# Substitutions in a two-helix minibinder against an M23 metallopeptidase

The target was an M23 family metallopeptidase from Bifidobacterium.

Target sequence: MQISDIRNSNTSNSAADRQCRTRMVLPVADAHISKPFDPPSVRWATGHRGVDITAETGAVLIAPDDGVISFNGTVAGKDVISIKHADGLTSTFEPAHSDLETGAPVFRGKPFGVADGSSDHCLDFCVHWGVMDAYDDYLDPSTLILPRTIALKPVQVGD

Starting binder: SKAEKEKEGKEFFAYLKNLKKELEEAERTAGPKKKKQARDYREFINRQEKKSEAEFKEFMKKN

Structure prediction before any mutation:
């Protein structure tokens, strides 16, 4: 009888990698961005004020970061959930359903709802994720899920 | 083009107007928790509308 060795969970991390977290996590596991952020040229123009993420109907939504549910309801024929994060950012999801009421806490990487319901944007196979700052301006969510690795700096002359 | 931007602007403002009507009704008729979230969202829509109207006016003056 052979017993498995104690697993060394060696995640090829350096000490720097362990300290470099993404600012947020993608809110659907094992998924990818299918439509990128494409902000309108002027505030009233058409554009894409968030990203679309691949999601089957009923896919579990996980919180991109700690926060509280700030909106849960149907508006303009869309089922929307919003999370107000501790750092002042707000995430918005459509279509989304949740049994959590406004004020309920959510925790980074933990389920808060499902990708389901009515949307004027994601009609099937996606969920829209928007991120807004405290000044009501939209941010590109894809920049928030990247590892915080230092970009290479230009080599200084003489060094 | 100017014509495309003007059309987009009119559609955007019509959308916000209808959304505000829906949120005003929800604010008036909902229970306490739903009333607050409807008011907060309506206030956000009001801020978006005011910023957009100012920018749209300026765009139309210049073009």
């Amino acid at each position: 009888m052979q017993i498995s060795d104690i697993r060394n969970s060696n995640t090829s991390n350096s000490a720097a990698d362990r300290q470099c977290r993404t600012r947020m996590v993608l809110p659907v596991a094992d998924a990818h961005i299918s439509k990128p952020f494409d902000p309108p040229s002027v505030r009233w123009a058409t554009g894409h004020r968030g990203v679309d993420i691949t999601a089957e109907t009923g896919a579990v939504l996980i919180a991109p970061d700690d926060g509280v549910i700030s909106f849960n309801g149907t508006v303009a024929g869309k089922d929307v959930i919003s999370i107000k994060h501790a750092d002042g950012l707000t995430s918005t999801f459509e279509p989304a359903h949740s049994d959590l009421e406004t004020g309920a806490p959510v925790f980074r990487g933990k389920p808060f709802g499902v990708a389901d319901g009515s949307s004027d944007h994601c009609l099937d196979f996606c969920v829209h994720w928007g991120v807004m700052d405290a000044y009501d301006d939209y941010l590109d969510p894809s920049t928030l899920i990247l590892p915080r690795t230092i970009a290479l700096k230009p080599v200084q002359v003489g060094d | 083009s100017k014509a495309e931007k003007e059309k987009e602007g009119k559609e955007f403002f019509a959308y916000l107007k209808n959304l505000k009507k829906e949120l005003e009704e929800a604010e008036r008729t909902a229970g306490p928790k739903k009333k607050k979230q409807a008011r907060d969202y309506r206030e956000f829509i009001n801020r978006q509308e005011k910023k957009s109207e100012a920018e749209f006016k300026e765009f139309m003056k210049k073009n």

Nothing was measured in a laboratory: every structure and every outcome was a computed prediction.

## Contacts around target V75 and R43

The first mutant changed the binder's E to I at position 22 and E to Q at position 55. Predicted affinity decreased relative to the starting design, which served as the template until a mutant improved on it.

In helix 1, E22 had rested against target V75 and hydrogen-bonded to the backbone of target A76. Isoleucine touched A76, but its side chain could not form that bond. In helix 2, Q55 traded a salt bridge with target R43 for a bond to its backbone. Either lost interaction could have been responsible.

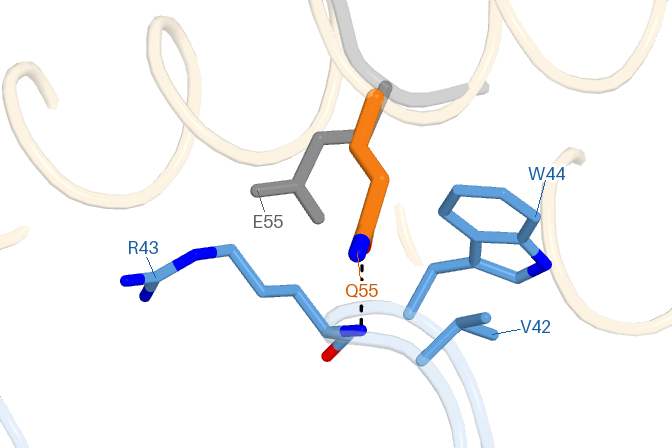
E to Q at position 55 beside target V42, R43 and W44, with the old side chain gray, the new one orange and target residues blue. Throughout, dashed lines are the polar contacts of just the one model drawn; the text follows the consensus of the predictions, so the two can differ.

The next mutant combined G to M at position 9, E to I at 22, Q to H at 48 and K to E at 51. Following these substitutions, the target was predicted to be bound far worse than by the template.

No reliable pose emerged. In the template, Q48 had hydrogen-bonded to target R43 and the D136 backbone, and K51 to the backbone of target Y135, so several polar links were at risk together.

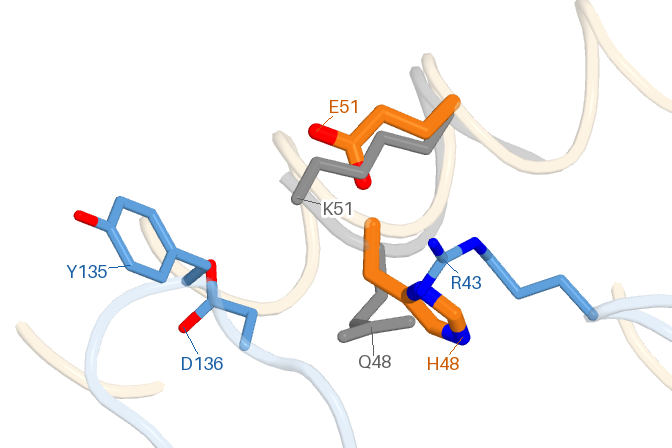
Q to H at position 48 and K to E at 51, laid onto the template's pose near target R43, Y135 and D136.

What K to R at position 5, E to L at 22, K to A at 33 and E to D at 55 did together was reduce predicted binding.

R5 gained a hydrogen bond to target S41, but L22 lacked the bond to target A76, and A33 gave up a salt bridge with target E101. The shorter D55 still paired with target R43 while losing touch with W44. The losses apparently outweighed the new bond.

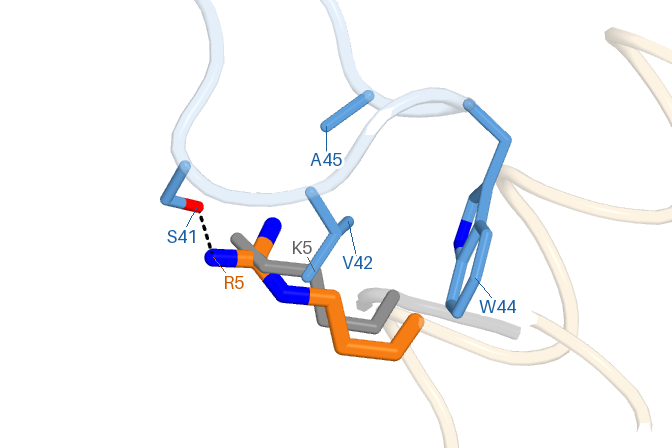
K to R at position 5, with target S41, V42, W44 and A45.

K to V at position 34 was paired with K to Q at position 51. The computed verdict was a large loss.

The mutant could not be placed with confidence. K34 and K51 had bonded to the target backbone at N72 and Y135, respectively. K51 also sat close to the like charge of target R43, but any relief from neutralizing it was evidently too little to rescue this pair.

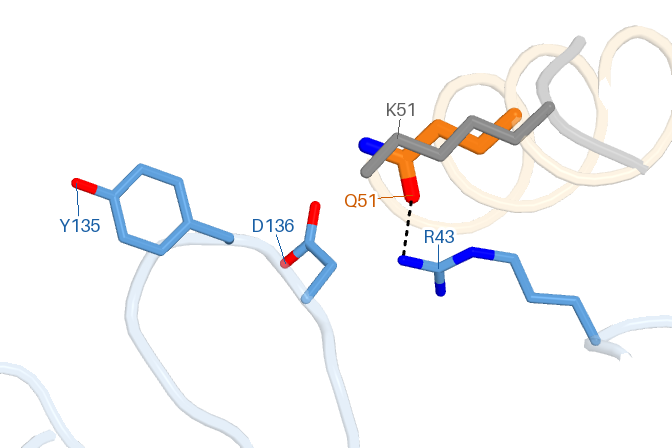
K to Q at position 51, with target R43, Y135 and D136.

## The target's W44 loop and nearby D136

Against the target, E to Q at position 8, G to A at 9, F to Y at 12 and Y to M at 41 made for an essentially unchanged binder in the prediction.

Q8 lost the hydrogen bond to target T46, and M41 kept target F71 but no longer reached V75. Meanwhile, the new methyl group of A9 met target W44, and Y12 preserved the aromatic contact there. Gains and losses may have cancelled, and the template was retained.

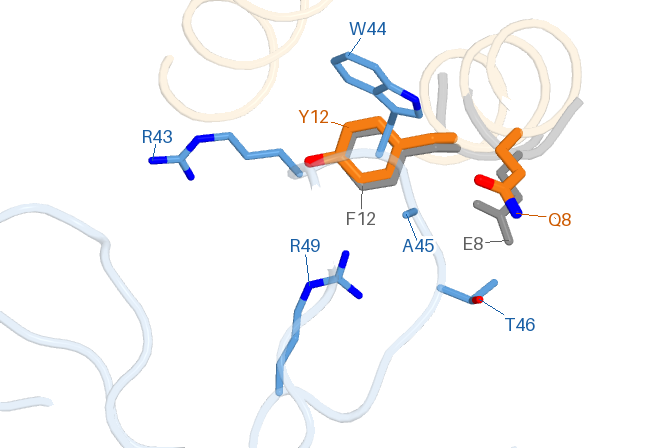
E to Q at position 8 and F to Y at 12, with target W44, A45 and T46.

Here is what E to H at position 22, L to S at 23, E to T at 55 and F to M at 59 did: they sharply lowered predicted affinity.

The binder's E22 and L23 had covered target V75, while E55 and F59 had flanked target W44. Disturbing both patches at once may have been too much, though there was no dependable pose to confirm it.

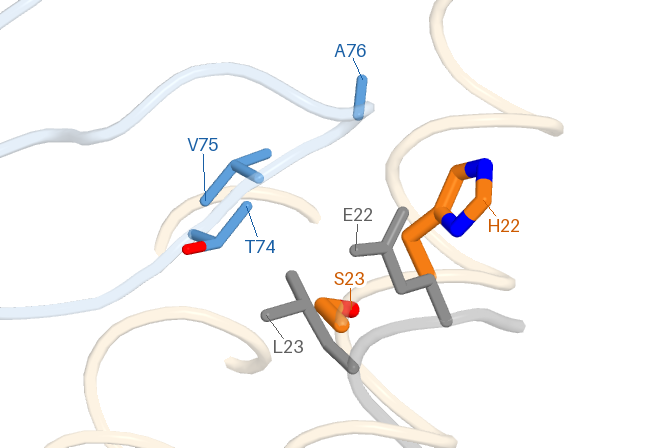
E to H at position 22 and L to S at 23, with target T74, V75 and A76.

After R to E at position 47 and E to A at position 55, modelled affinity fell far below the template's.

The binder's placement became uncertain. Both original residues had formed salt bridges, R47 with target D136 and E55 with target R43. Alanine removed one charge, and glutamate reversed the other, plausibly turning attraction to D136 into repulsion.

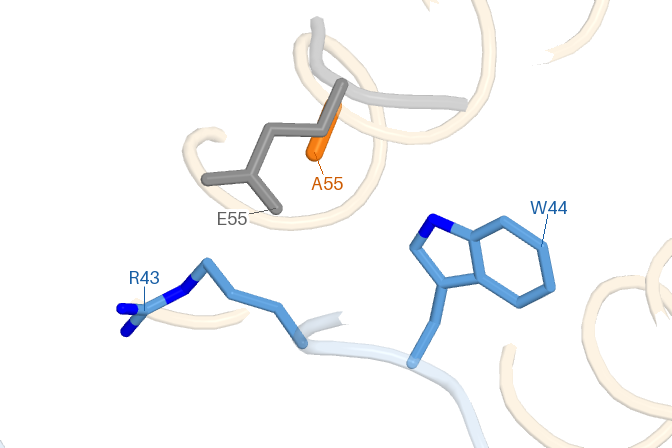
E to A at position 55, with target R43 and W44.

Following K to L at position 5 and F to Y at position 56, the target was expected to be bound better than by the template. This mutant became the new template.

L5 kept the hydrogen bond to target W44, which used the binder's backbone and so did not require lysine. Y56 lay against W44 as phenylalanine had, while binder E55 lost its contact with that ring. These contacts did not explain the gain.

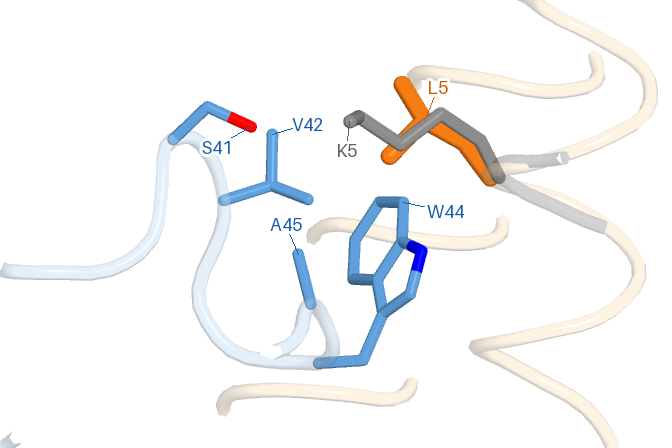
K to L at position 5, with target S41, V42, W44 and A45.

The effect of F to P at position 12, L to A at 19, R to K at 47 and Q to H at 48 was to reduce predicted binding greatly.

No trustworthy complex was obtained. Proline removed a ring that had met target W44 and, lacking a backbone NH, may have disrupted helix 1. Alanine also shortened a side chain that had reached target V75.

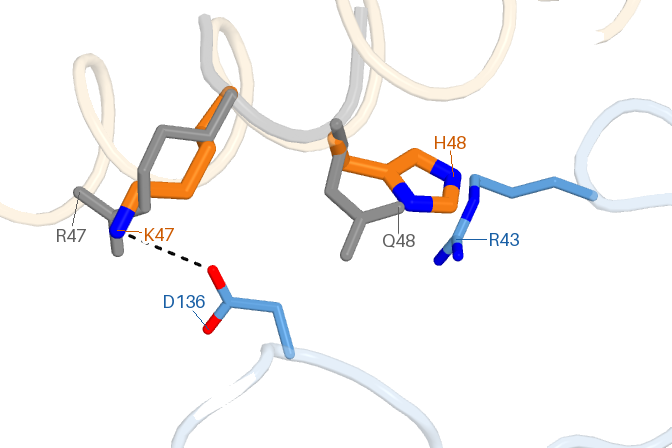
Q to H at position 48 and R to K at 47, with target R43 and D136.

For G to A at position 9 with Q to E at position 48, the computed verdict was neutral.

A9 again leaned on target W44. E48 exchanged a hydrogen bond to the backbone of target D136 for a salt bridge with target R43, perhaps an even trade. Neither substitution was carried forward from this mutant.

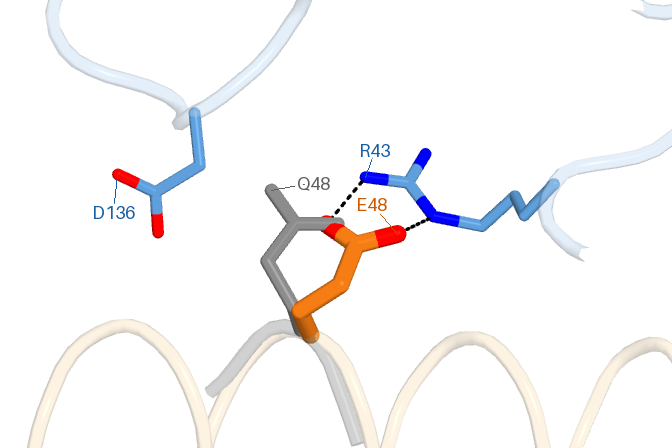
Q to E at position 48, with target R43 and D136.

## Helix 1, from target T46 to V75

Against the target, E to Q at position 8, F to Y at 12 and A to Q at 26 made for a better predicted binder. All three entered the template.

E8 had only grazed the target in the previous template, whereas Q8 settled against target A45 and T46 and bonded to the T46 backbone. Y12 stayed on target W44. Q26 reached the backbone of target T74 with a hydrogen bond, where alanine had made no lasting contact. Since Q8 and Y12 had appeared in a neutral mutant, Q26 was a plausible contributor, but it was never tested alone.

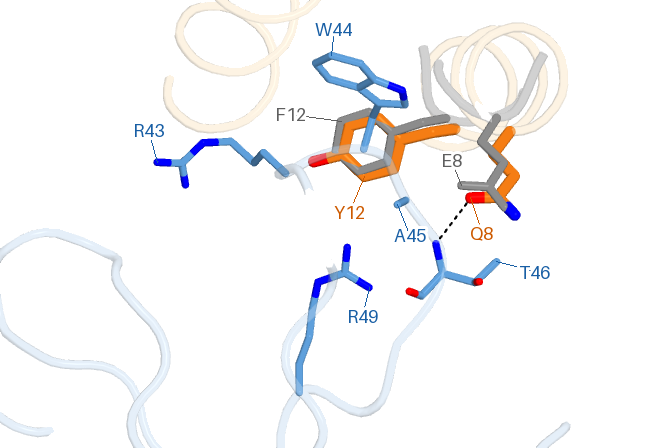
E to Q at position 8 and F to Y at 12, beside target W44, A45 and T46.

Here is what L to Q at position 23 and R to L at position 47 did to the binder: they lowered its computed affinity.

Polar Q23 only brushed target V75, and binder L19 lost its hold on that valine too. L47 could not replace the salt bridge to target D136, and binder Q48 also let go of the D136 backbone. Each site seemed to have received chemistry poorly matched to its partner.

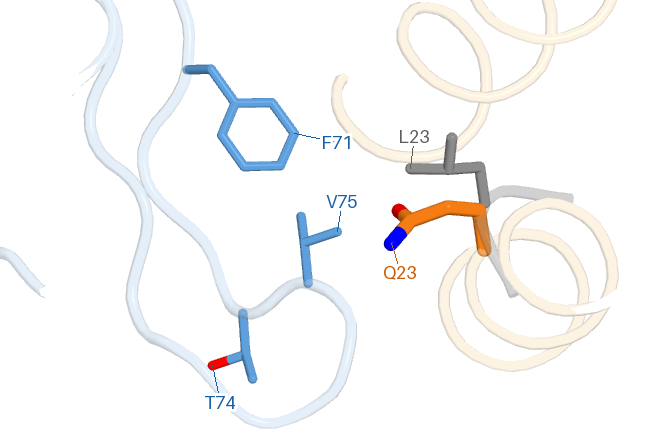
L to Q at position 23, with target F71, T74 and V75.

Following L to M at position 5 and Y to A at position 15, predicted affinity was maintained, and the template stayed as it was.

M5 kept the backbone bond to target W44 and added packing against it. A15 lost both the contact with target A76 and the hydrogen bond to target K78. Either Y15 contributed little or the methionine compensated.

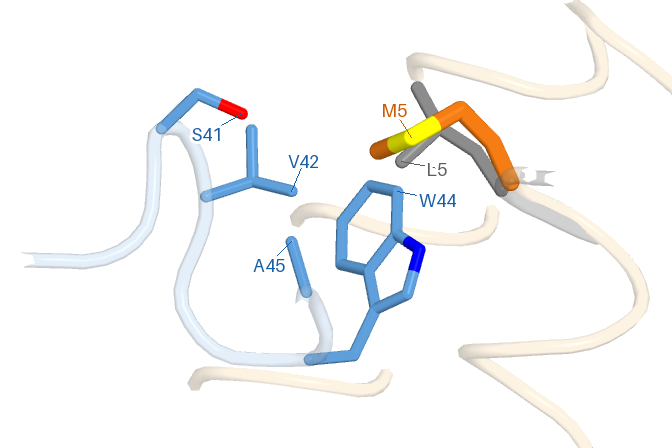
L to M at position 5, with target S41, V42, W44 and A45.

With G to L at position 9, L to V at 19 and E to R at 22, the target was predicted to be bound much worse than by the template.

L9 reached target W44 and V19 still met target V75, but R22 made no stable contact. Binder Q8 also came away from target T46, and L23 from V75. Such widely spaced losses suggested that helix 1 sat less well, perhaps through bulk at 9 or charge reversal at 22.

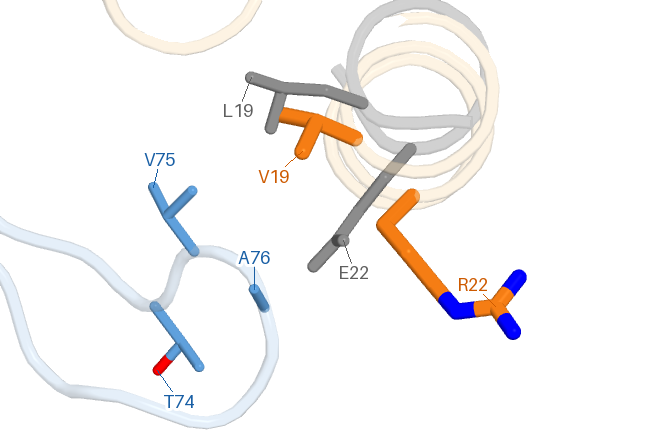
E to R at position 22 and L to V at 19, with target T74, V75 and A76.

## Both helices around target R43 and W44

What Y to W at position 12, K to Q at 34, R to K at 47 and Q to K at 48 did was weaken modelled binding.

W12 added contact with target R49, and K47 preserved the salt bridge to target D136. However, Q34 lost the backbone bond to target N72, and K48 bonded to target Y138 in place of R43 and D136. A further positive charge near R43 may also have been unfavorable.

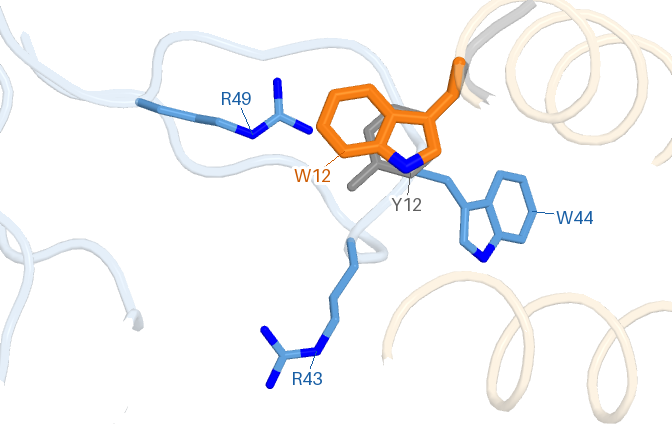
Y to W at position 12, with target R43, W44 and R49.

Q to E at position 8 came with S to Q at position 52. The predicted verdict was a large loss.

E8 kept the bond to the backbone of target T46, losing only the contact with A45, and Q52 touched target R43 as serine had. Such small contact changes did not account for the size of the drop.

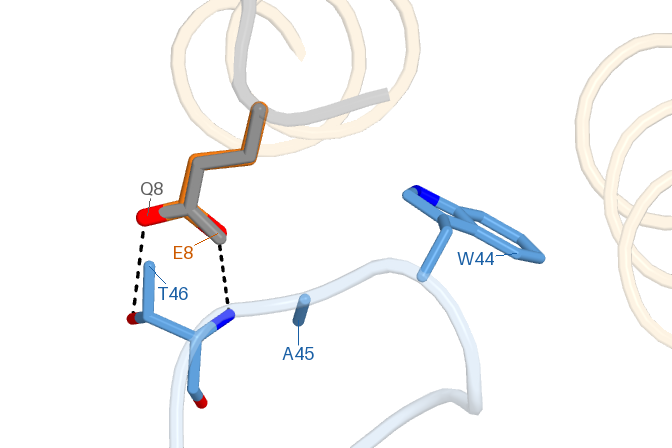
Q to E at position 8, with target W44, A45 and T46.

Against the target, K to R at position 7, F to M at 44, Q to E at 48 and F to W at 59 made for a better binder in the prediction, and all four were kept.

Position 7 made no persistent contact before or after. M44 retained target M132 but left D136, and W59 set a larger ring against target W44. E48 gave up glutamine's hydrogen bonds for a salt bridge with target R43, while binder E55 lost its own bridge to that arginine and S52 lost contact with it. E48 had earlier appeared in a neutral mutant, and no single substitution could be credited here.

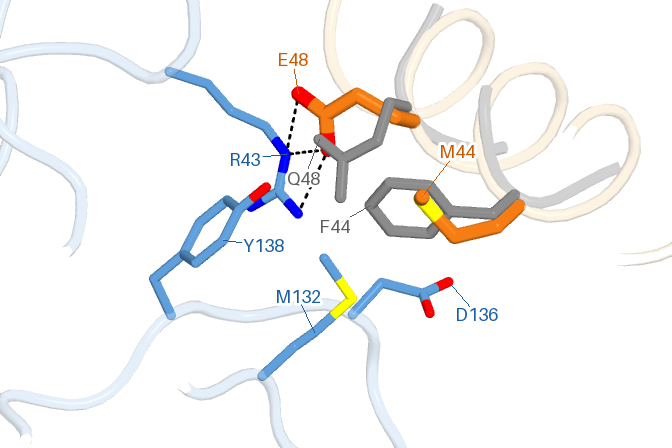
F to M at position 44 and Q to E at 48, with target R43, M132, D136 and Y138.

## The interface as a whole

That mutant was the best overall, with a confidently modelled interface and far better predicted binding than the starting design. It carried the new residues L5, R7, Q8, Y12, Q26, M44, E48, Y56 and W59.

Final binder: SKAELERQGKEYFAYLKNLKKELEEQERTAGPKKKKQARDYREMINREEKKSEAEYKEWMKKN

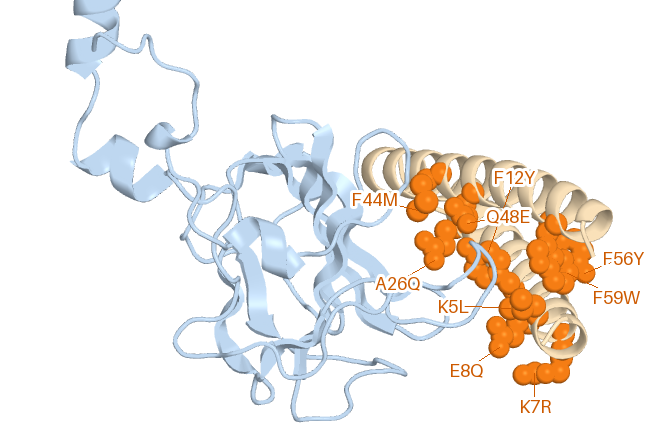
The final complex, with the target pale blue, the binder pale orange and side chains that differ from the start as orange spheres.

Because substitutions always came in groups, the preferences at each position remained inferences. The predictions favored aromatic residues at binder positions 12, 56 and 59 around target W44, together with L19 and Y41 over target V75, Y41 also on F71, and a nonpolar residue at 44 against target M132.

Around this packing, they favored polar side chains able to reach the target's backbone: binder Q8 to T46, E22 to A76, Q26 to T74, K34 and Q37 to N72, and K51 to Y135. The preferred design also matched charges, pairing binder K33 with target E101, R47 with target D136, and E48 with target R43.

Positions 5 and 15 appeared tolerant, as did alanine at 9. The changes to avoid, as far as the predictions went, were bulky residues at 9, proline at 12, polar residues at 23, histidine or lysine at 48, and replacements of L19, E22, K34, R47, K51 or E55, all of which occurred only in mutants predicted to bind worse.